The target is a DUF6966 domain-containing protein from Alteromonadales, possibly a single domain of it: MFDDMLSEMIELLKKSGNEHWTNWFQIAYDFNQSGKASESYRKVLGAYGGMGSFNDVFWNLPETEFARLEYLKGEIWNYAKANV

The starting binder is an antibody Fv: VH: EVQLVESGPALVKPTQTLTLTCSFSGFSLSTSGVGVSWIRQPPGKALEWLALIYYFGGKDYITYSSSLKTRLTISKDTSKSQVVLTMTNMDPVDTATYYCARTGGDDYGTGSPLDLWGRGTLVTVSS VL: QPVLTQPPSASGTPGQRVTISCSGSSSLIRRSYISWYQQVPGTAPKLLIYGNNKRASGVPDRFSGSKSATSASLAISGLQSEDEADYYCAAVDRRGNRRWVFGGGTKLTVL

Computed backbone of the complex, before any changes:
Amino acid sequence: MFDDMLSEMIELLKKSGNEHWTNWFQIAYDFNQSGKASESYRKVLGAYGGMGSFNDVFWNLPETEFARLEYLKGEIWNYAKANV
Amino acid sequence: EVQLVESGPALVKPTQTLTLTCSFSGFSLSTSGVGVSWIRQPPGKALEWLALIYYFGGKDYITYSSSLKTRLTISKDTSKSQVVLTMTNMDPVDTATYYCARTGGDDYGTGSPLDLWGRGTLVTVSS
Amino acid sequence: QPVLTQPPSASGTPGQRVTISCSGSSSLIRRSYISWYQQVPGTAPKLLIYGNNKRASGVPDRFSGSKSATSASLAISGLQSEDEADYYCAAVDRRGNRRWVFGGGTKLTVL
Repeated sequence: MFDDMLSEMIELLKKSGNEHWTNWFQIAYDFNQSGKASESYRKVLGAYGGMGSFNDVFWNLPETEFARLEYLKGEIWNYAKANV
Repeated sequence: EVQLVESGPALVKPTQTLTLTCSFSGFSLSTSGVGVSWIRQPPGKALEWLALIYYFGGKDYITYSSSLKTRLTISKDTSKSQVVLTMTNMDPVDTATYYCARTGGDDYGTGSPLDLWGRGTLVTVSS
Repeated sequence: QPVLTQPPSASGTPGQRVTISCSGSSSLIRRSYISWYQQVPGTAPKLLIYGNNKRASGVPDRFSGSKSATSASLAISGLQSEDEADYYCAAVDRRGNRRWVFGGGTKLTVL
């Protein structure tokens, strides 16, 4: 489920210490939880693309958690792109 | 059509400052995650990255090659669709073809590659 | 200063598979996205592979990229005479200043 993936990724982002992206995806999660699915998808997609984006970050996480975050990053984008 | 074209002097004397202009069309440096790099290639030698300017989240970001940082300045004029590179204290070893290239990519943004290159402009440094 | 090392040359015959390596320190390779560029003599470089293994638009599927702990590879299957060119790997560091580094290039000859 999209909200489960968001929730898990947010916990990994918190652990990584990246406040900017943690807050970004928290806003997307809150949109989803308040029934604003389209706003949630658009907020998610706004994090991606190009130099300096969410996809351009190297996470301060142990190897297993780093890989999990990278997996969720891709799956969350795929879901939002397909449903926006 | 997305294009980049380099312009500047073909010949520069040692110690002079080189100014190169990258004129582009079909994209904007006000688009988040989009930027322009300068790369050079001495005749018969490898590519060498020089500088990057990109826009993200309302701010411009600039990065230079560590070995050439003190000699380089990059700037942009978004209204003219131009990026300008200056390189001070030119020397014959700086003779190269100079390229500008866009950094961008797909809407996922993996890697931010140099996805479109200009044709290059040869700059010869000689007395 | 980070370094990417490529073999200076490679060769193959039409129809064969050729692999070009790109080596660096474990920390550089791990923290970077790798891209690959083709340069036909007398022309500007052209993007082939980005994000370690994704093909740029219009690049045939016989070109592929991969990355391991200390190296990256470009593979060209079904080699064709027009593939004769110089090939460069590049790394962009996902940390810090987003500096680029290019490998020294590999001249591919199609026999």

The site centres on a target loop carrying Tyr48, Met51, Asn55, Asp56 and Phe58, bordered by helices that contribute Trp21, Glu70, Lys73, Gly74, Trp77 and Lys81. Antibody residues take the prefix H: or L: for the heavy or light chain, target residues have none, and numbering is sequential along each chain. All structures and binding outcomes here are computed, not measured. Each candidate is built on and compared with the working design, the best so far, which changes only where stated.

The first candidate has lysine in place of L:Arg31, and predicted binding is essentially unchanged. Lysine keeps arginine's contact with Phe58 and also reaches Phe66. Either long, positive side chain seems to suit this CDR-L1 position.

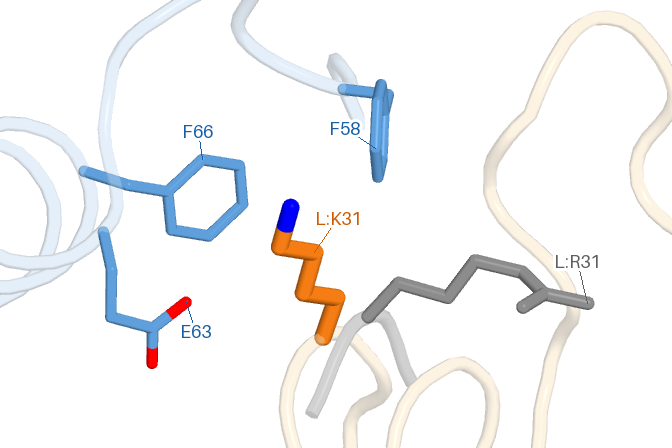
Lysine in place of L:Arg31 near Phe58, Glu63 and Phe66, with the old side chain gray, the new one orange and target residues blue. Only one of the repeated predictions is pictured each time, with dashes for its possible hydrogen bonds; the text follows the consensus of the predictions, so the two can differ.

With proline in place of H:Gly109, the modelled interface improves greatly. The CDR-H3 glycine only grazed the target loop, whereas proline rests against Tyr48 and Trp77, and H:Gly111 gains backbone hydrogen bonding to Asn55. Proline's ring suits aromatic neighbours and may also stiffen CDR-H3. This becomes the working design.

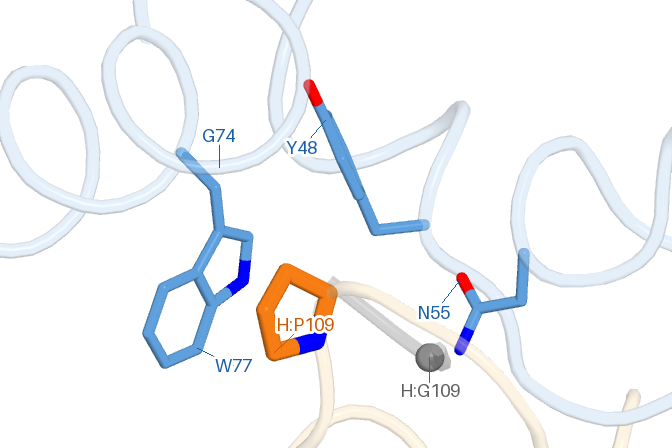
Proline in place of H:Gly109, with Tyr48, Asn55, Gly74 and Trp77.

Phenylalanine in place of H:Tyr108, together with tyrosine in place of L:Arg94, makes the antibody far less likely to bind, by the model. The original residues hydrogen-bonded to Asn55 and the Val57 backbone, respectively. The candidate cannot be placed reliably on the target, and neither replacement can be singled out.

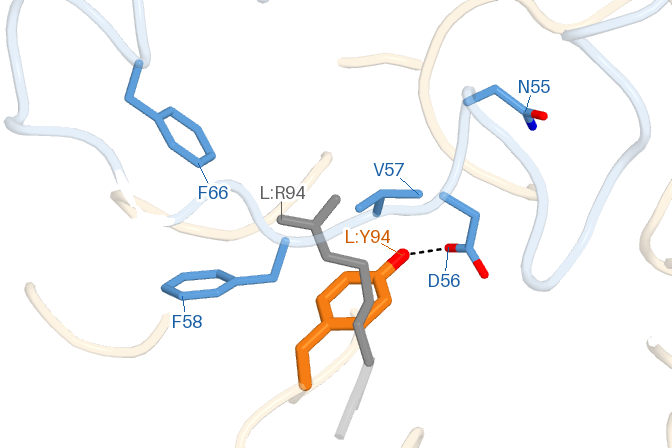
Tyrosine in place of L:Arg94, with Asn55, Asp56, Val57, Phe58 and Phe66.

Leucine in place of L:Arg31 sharply lowers predicted affinity. Both touch Phe58, so the contacts do not explain the drop. Since lysine is tolerated, positive charge or greater reach may matter here.

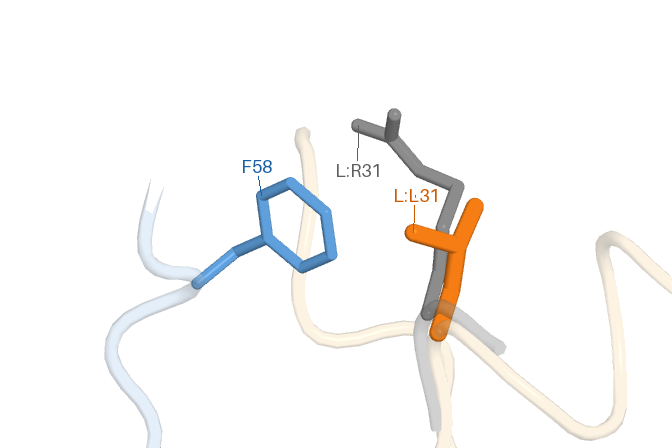
Leucine in place of L:Arg31, with Phe58.

Next comes asparagine in place of H:Tyr54 in CDR-H2, and predicted binding is improved. Tyrosine simply leaned on Met51; asparagine keeps that contact, meets Gly50 and hydrogen-bonds to the Met51 backbone. H:Phe56 gains contact with Trp21 and Ala47, although H:Gly33 loses its bond to Met51. A small polar group seems to fit this glycine-rich loop's accessible backbone. The working design takes the asparagine.

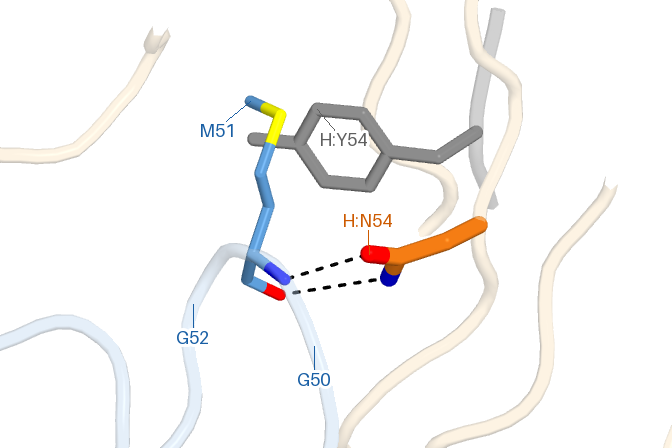
Asparagine in place of H:Tyr54, with Gly50, Met51 and Gly52.

With arginine in place of H:Gly105, the modelled interface deteriorates. Like glycine, arginine only skims Tyr48 and Gly49, now also brushing Leu45, while neighbouring H:Asp106 loses Tyr48. The added bulk finds no firm partner.

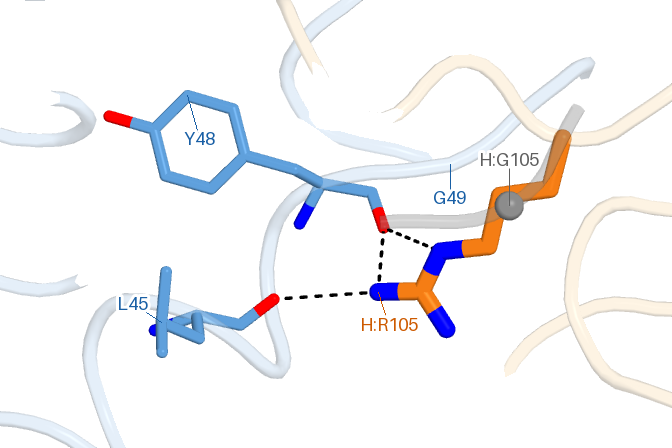
Arginine in place of H:Gly105, with Leu45, Tyr48 and Gly49.

Tyrosine in place of H:Phe56 and phenylalanine in place of H:Thr110 together leave predicted affinity much lower. The tyrosine hydrogen-bonds to the Gly52 backbone but gives up phenylalanine's contacts with Trp21 and Ala47. The new ring at H:110 meets Lys73 and Gly74, where threonine hardly engaged the helix. The lost hydrophobic contacts may outweigh that gain, though the effects are not separated.

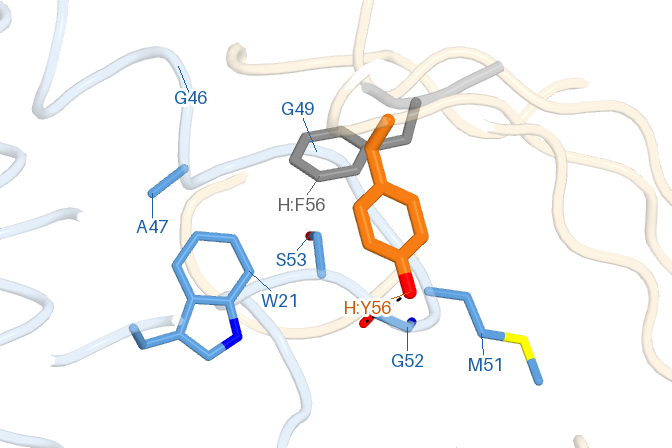
Tyrosine in place of H:Phe56, with Trp21, Ala47, Gly52 and Ser53.

Another candidate combines lysine in place of H:Phe56 with tyrosine in place of H:Thr110, and is far less likely to bind, by the model. The tyrosine reaches Gly74 and hydrogen-bonds to Asn78, but lysine retains only Ser53 from phenylalanine's partners. A charged, flexible chain is plausibly a poor substitute beside Trp21.

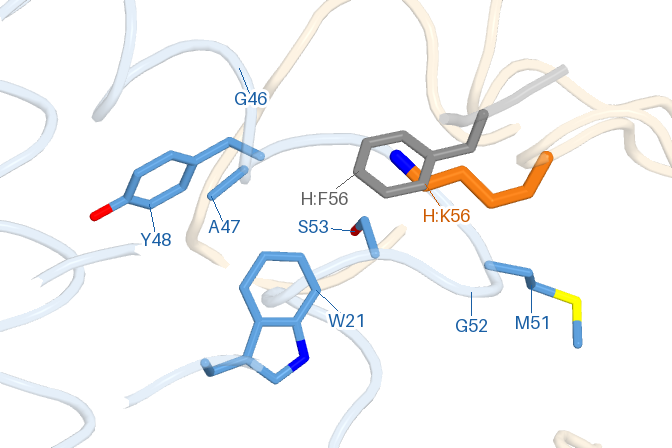
Lysine in place of H:Phe56, with Trp21, Ala47, Gly52 and Ser53.

Isoleucine in place of H:Pro109 reduces predicted binding. It touches Tyr48 and Trp77, but the backbone hydrogen bond here shifts from Lys73 to Asn55, and H:Asp106 and H:Tyr108 lose theirs to Trp77 and Asn55. Proline probably contributes loop shape as well as hydrophobic surface.

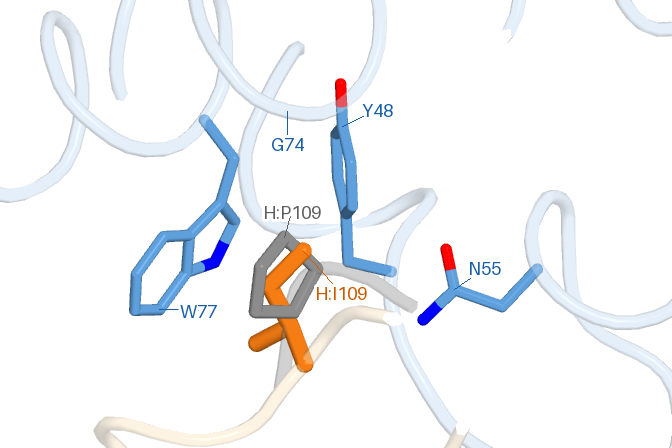
Isoleucine in place of H:Pro109, with Tyr48, Asn55, Gly74 and Trp77.

With histidine in place of H:Tyr108 and serine in place of L:Arg94, predicted affinity is far lower. No dependable binding arrangement emerges. In the working design H:Tyr108 bonds to Asn55, while the CDR-L3 arginine bonds to Val57 and forms a salt bridge with Glu70. Serine lacks that charge and reach, though histidine may share the responsibility.

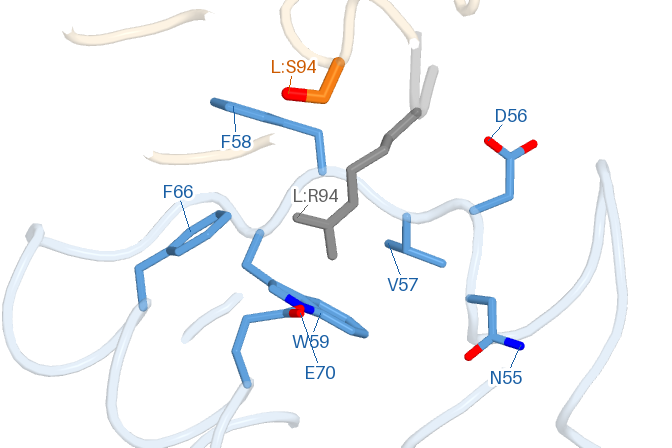
Serine in place of L:Arg94, with Asp56, Val57, Phe58 and Glu70.

The modelled interface deteriorates markedly with serine in place of H:Gly111 and threonine in place of L:Arg94. Serine loses glycine's hydrogen bond to Asn55, and threonine merely brushes Phe58, abandoning Val57 and Glu70. Every candidate lacking this arginine fares poorly, which suggests it is an anchor, but each carries a second replacement.

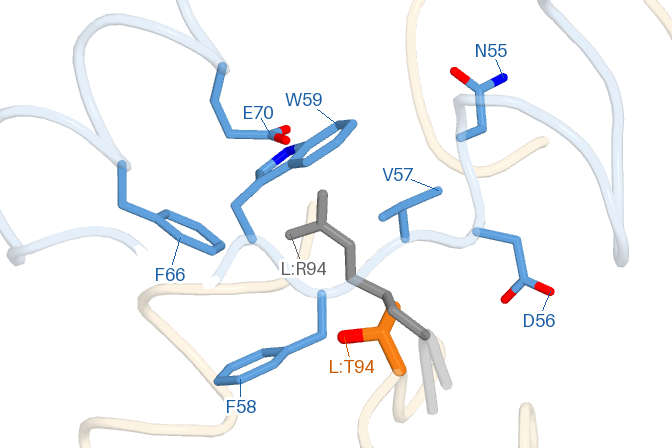
Threonine in place of L:Arg94, with Asp56, Val57, Phe58 and Glu70.

Methionine in place of H:Gly105 makes binding less likely, by the model. Glycine sat lightly by Tyr48 and Gly49; methionine finds no lasting contact, and H:Asp106 loses Tyr48 and Trp77. As with arginine, a long side chain may disturb the local turn.

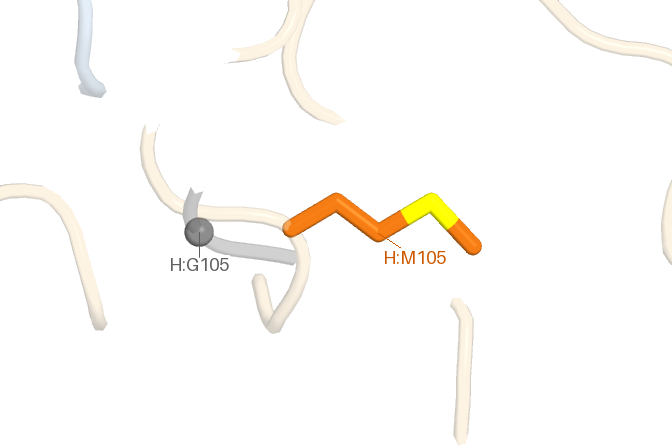
Methionine in place of H:Gly105, with no target residue close enough to draw.

With phenylalanine in place of H:Asn54, predicted binding is reduced. The ring touches Met51 but cannot supply asparagine's hydrogen bond, and H:Phe56 loses Trp21 and Ala47. Bulk here seems to keep the neighbouring ring from settling.

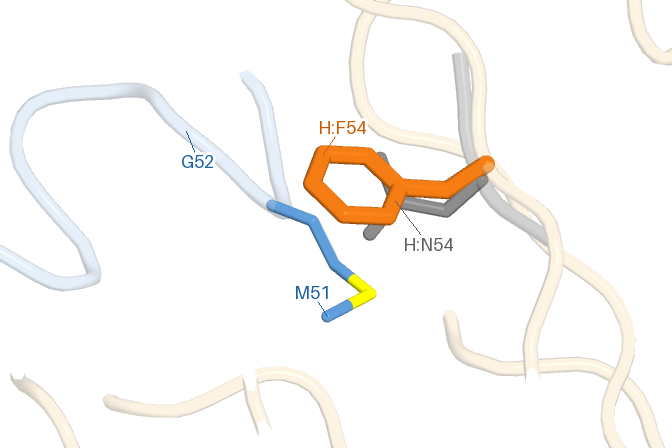
Phenylalanine in place of H:Asn54, with Met51 and Gly52.

Leucine in place of H:Phe56, paired with arginine in place of H:Thr110, gives much lower predicted affinity. Leucine keeps Trp21 and Ser53 but misses Ala47 and Gly52. Arginine, like threonine, makes only glancing contact, with no salt bridge to Glu70. Hydrophobicity alone may not suffice at H:56, though the pairing leaves this uncertain.

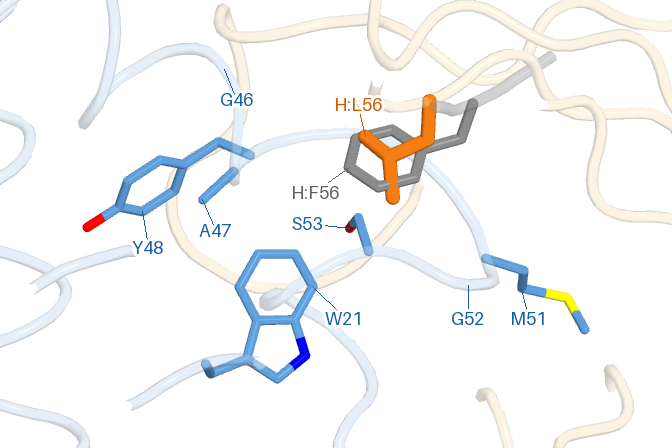
Leucine in place of H:Phe56, with Trp21, Ala47, Gly52 and Ser53.

For serine in place of H:Asp106 and glutamine in place of L:Arg95, the modelled interface improves. Serine holds Tyr48 and Trp77 more loosely than aspartate did, but glutamine settles against Phe58, which arginine only grazed. H:Asn54 gains a hydrogen bond to the Gly49 backbone, and H:Gly105 one to Asn55. The benefit may be indirect and cannot be assigned to either replacement. Both enter the working design.

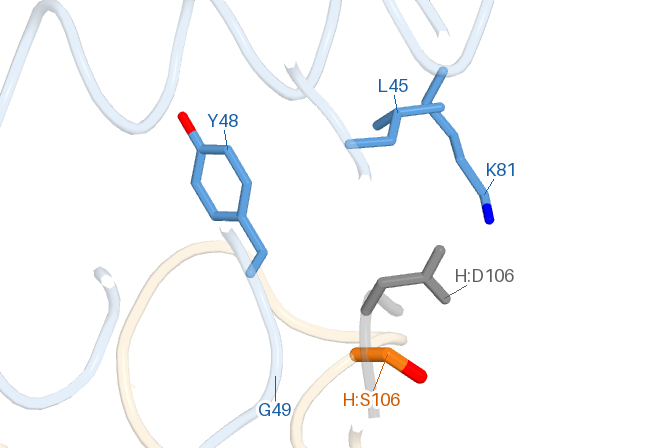
Serine in place of H:Asp106, with Leu45, Tyr48, Gly49 and Lys81.

Tyrosine in place of H:Asn54 restores the starting residue, and predicted binding is greatly reduced. It still touches Met51, but the side-chain hydrogen bonds to the Gly49 and Met51 backbone disappear, and H:Phe56 again loses Trp21 and Ala47. This echoes phenylalanine at the same position.

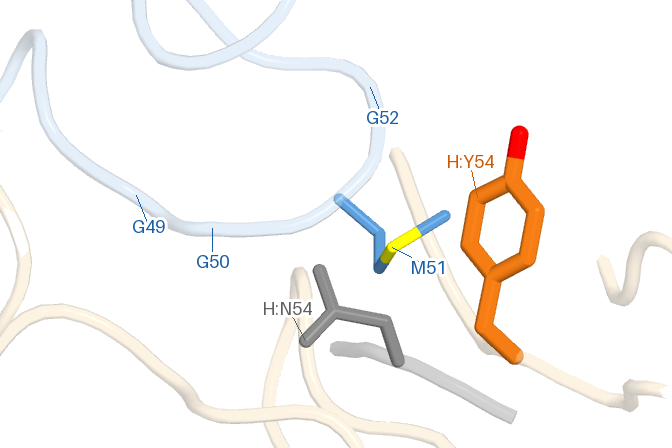
Tyrosine in place of H:Asn54, with Gly49, Gly50, Met51 and Gly52.

With phenylalanine in place of H:Thr110 and lysine in place of L:Arg98, predicted affinity is higher. The ring covers Gly74, whose lack of a side chain leaves room on the helix that threonine did not use. Arginine had no stable contact in the working design, whereas lysine meets Met51 and forms a salt bridge and a hydrogen bond with Asp56. Both are kept, with their shares unresolved. The result hints that the H:56 tyrosine was the liability in the earlier pairing with this phenylalanine.

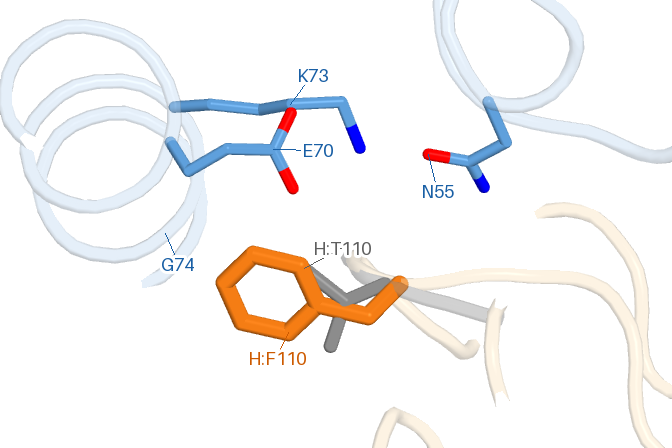
Phenylalanine in place of H:Thr110, with Asn55, Glu70, Lys73 and Gly74.

That candidate is the best overall, carrying H:Asn54, H:Ser106, H:Pro109, H:Phe110, L:Gln95 and L:Lys98. Its interface is confidently modelled, and it is far more likely to bind than the starting antibody, by the model.

Its sequence is: VH: EVQLVESGPALVKPTQTLTLTCSFSGFSLSTSGVGVSWIRQPPGKALEWLALINYFGGKDYITYSSSLKTRLTISKDTSKSQVVLTMTNMDPVDTATYYCARTGGSDYPFGSPLDLWGRGTLVTVSS VL: QPVLTQPPSASGTPGQRVTISCSGSSSLIRRSYISWYQQVPGTAPKLLIYGNNKRASGVPDRFSGSKSATSASLAISGLQSEDEADYYCAAVDRQGNKRWVFGGGTKLTVL

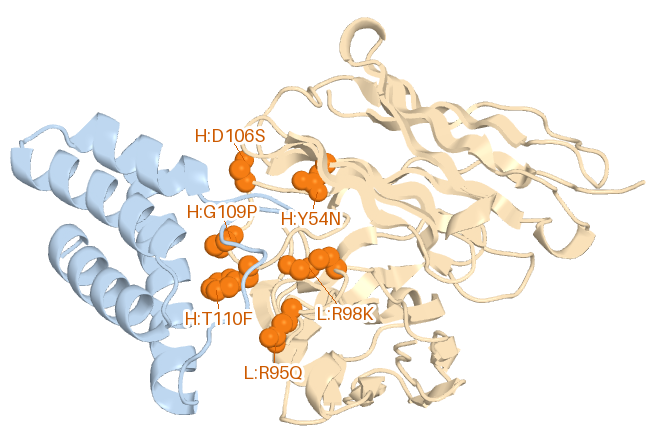
The final complex, target pale blue and binder pale orange, with side chains that differ from the start as orange spheres.

The predictions favor a binder that grips the target loop and its flanking helices together. In CDR-H2, that means a small hydrogen-bonding residue at H:54 for the Met51 backbone and, apparently, phenylalanine at H:56 against Trp21 and Ala47. In CDR-H3, they favor proline at H:109 against Tyr48 and Trp77 and accommodate a ring at H:110 over Gly74, while H:Tyr108 and H:Gly111 bond to Asn55 and H:Asp107 pairs with Lys81. The light chain supplies long, positive side chains: L:Arg94 for Val57 and Glu70, L:Lys98 for Asp56, and arginine or lysine at L:31, which joins L:Gln95 beside Phe58.

The predictions disfavor aromatic rings at H:54, long side chains at H:105, isoleucine at H:109 and leucine at L:31. Replacing H:Phe56, H:Tyr108, H:Gly111 or L:Arg94 also looks risky, although that evidence comes only from paired replacements.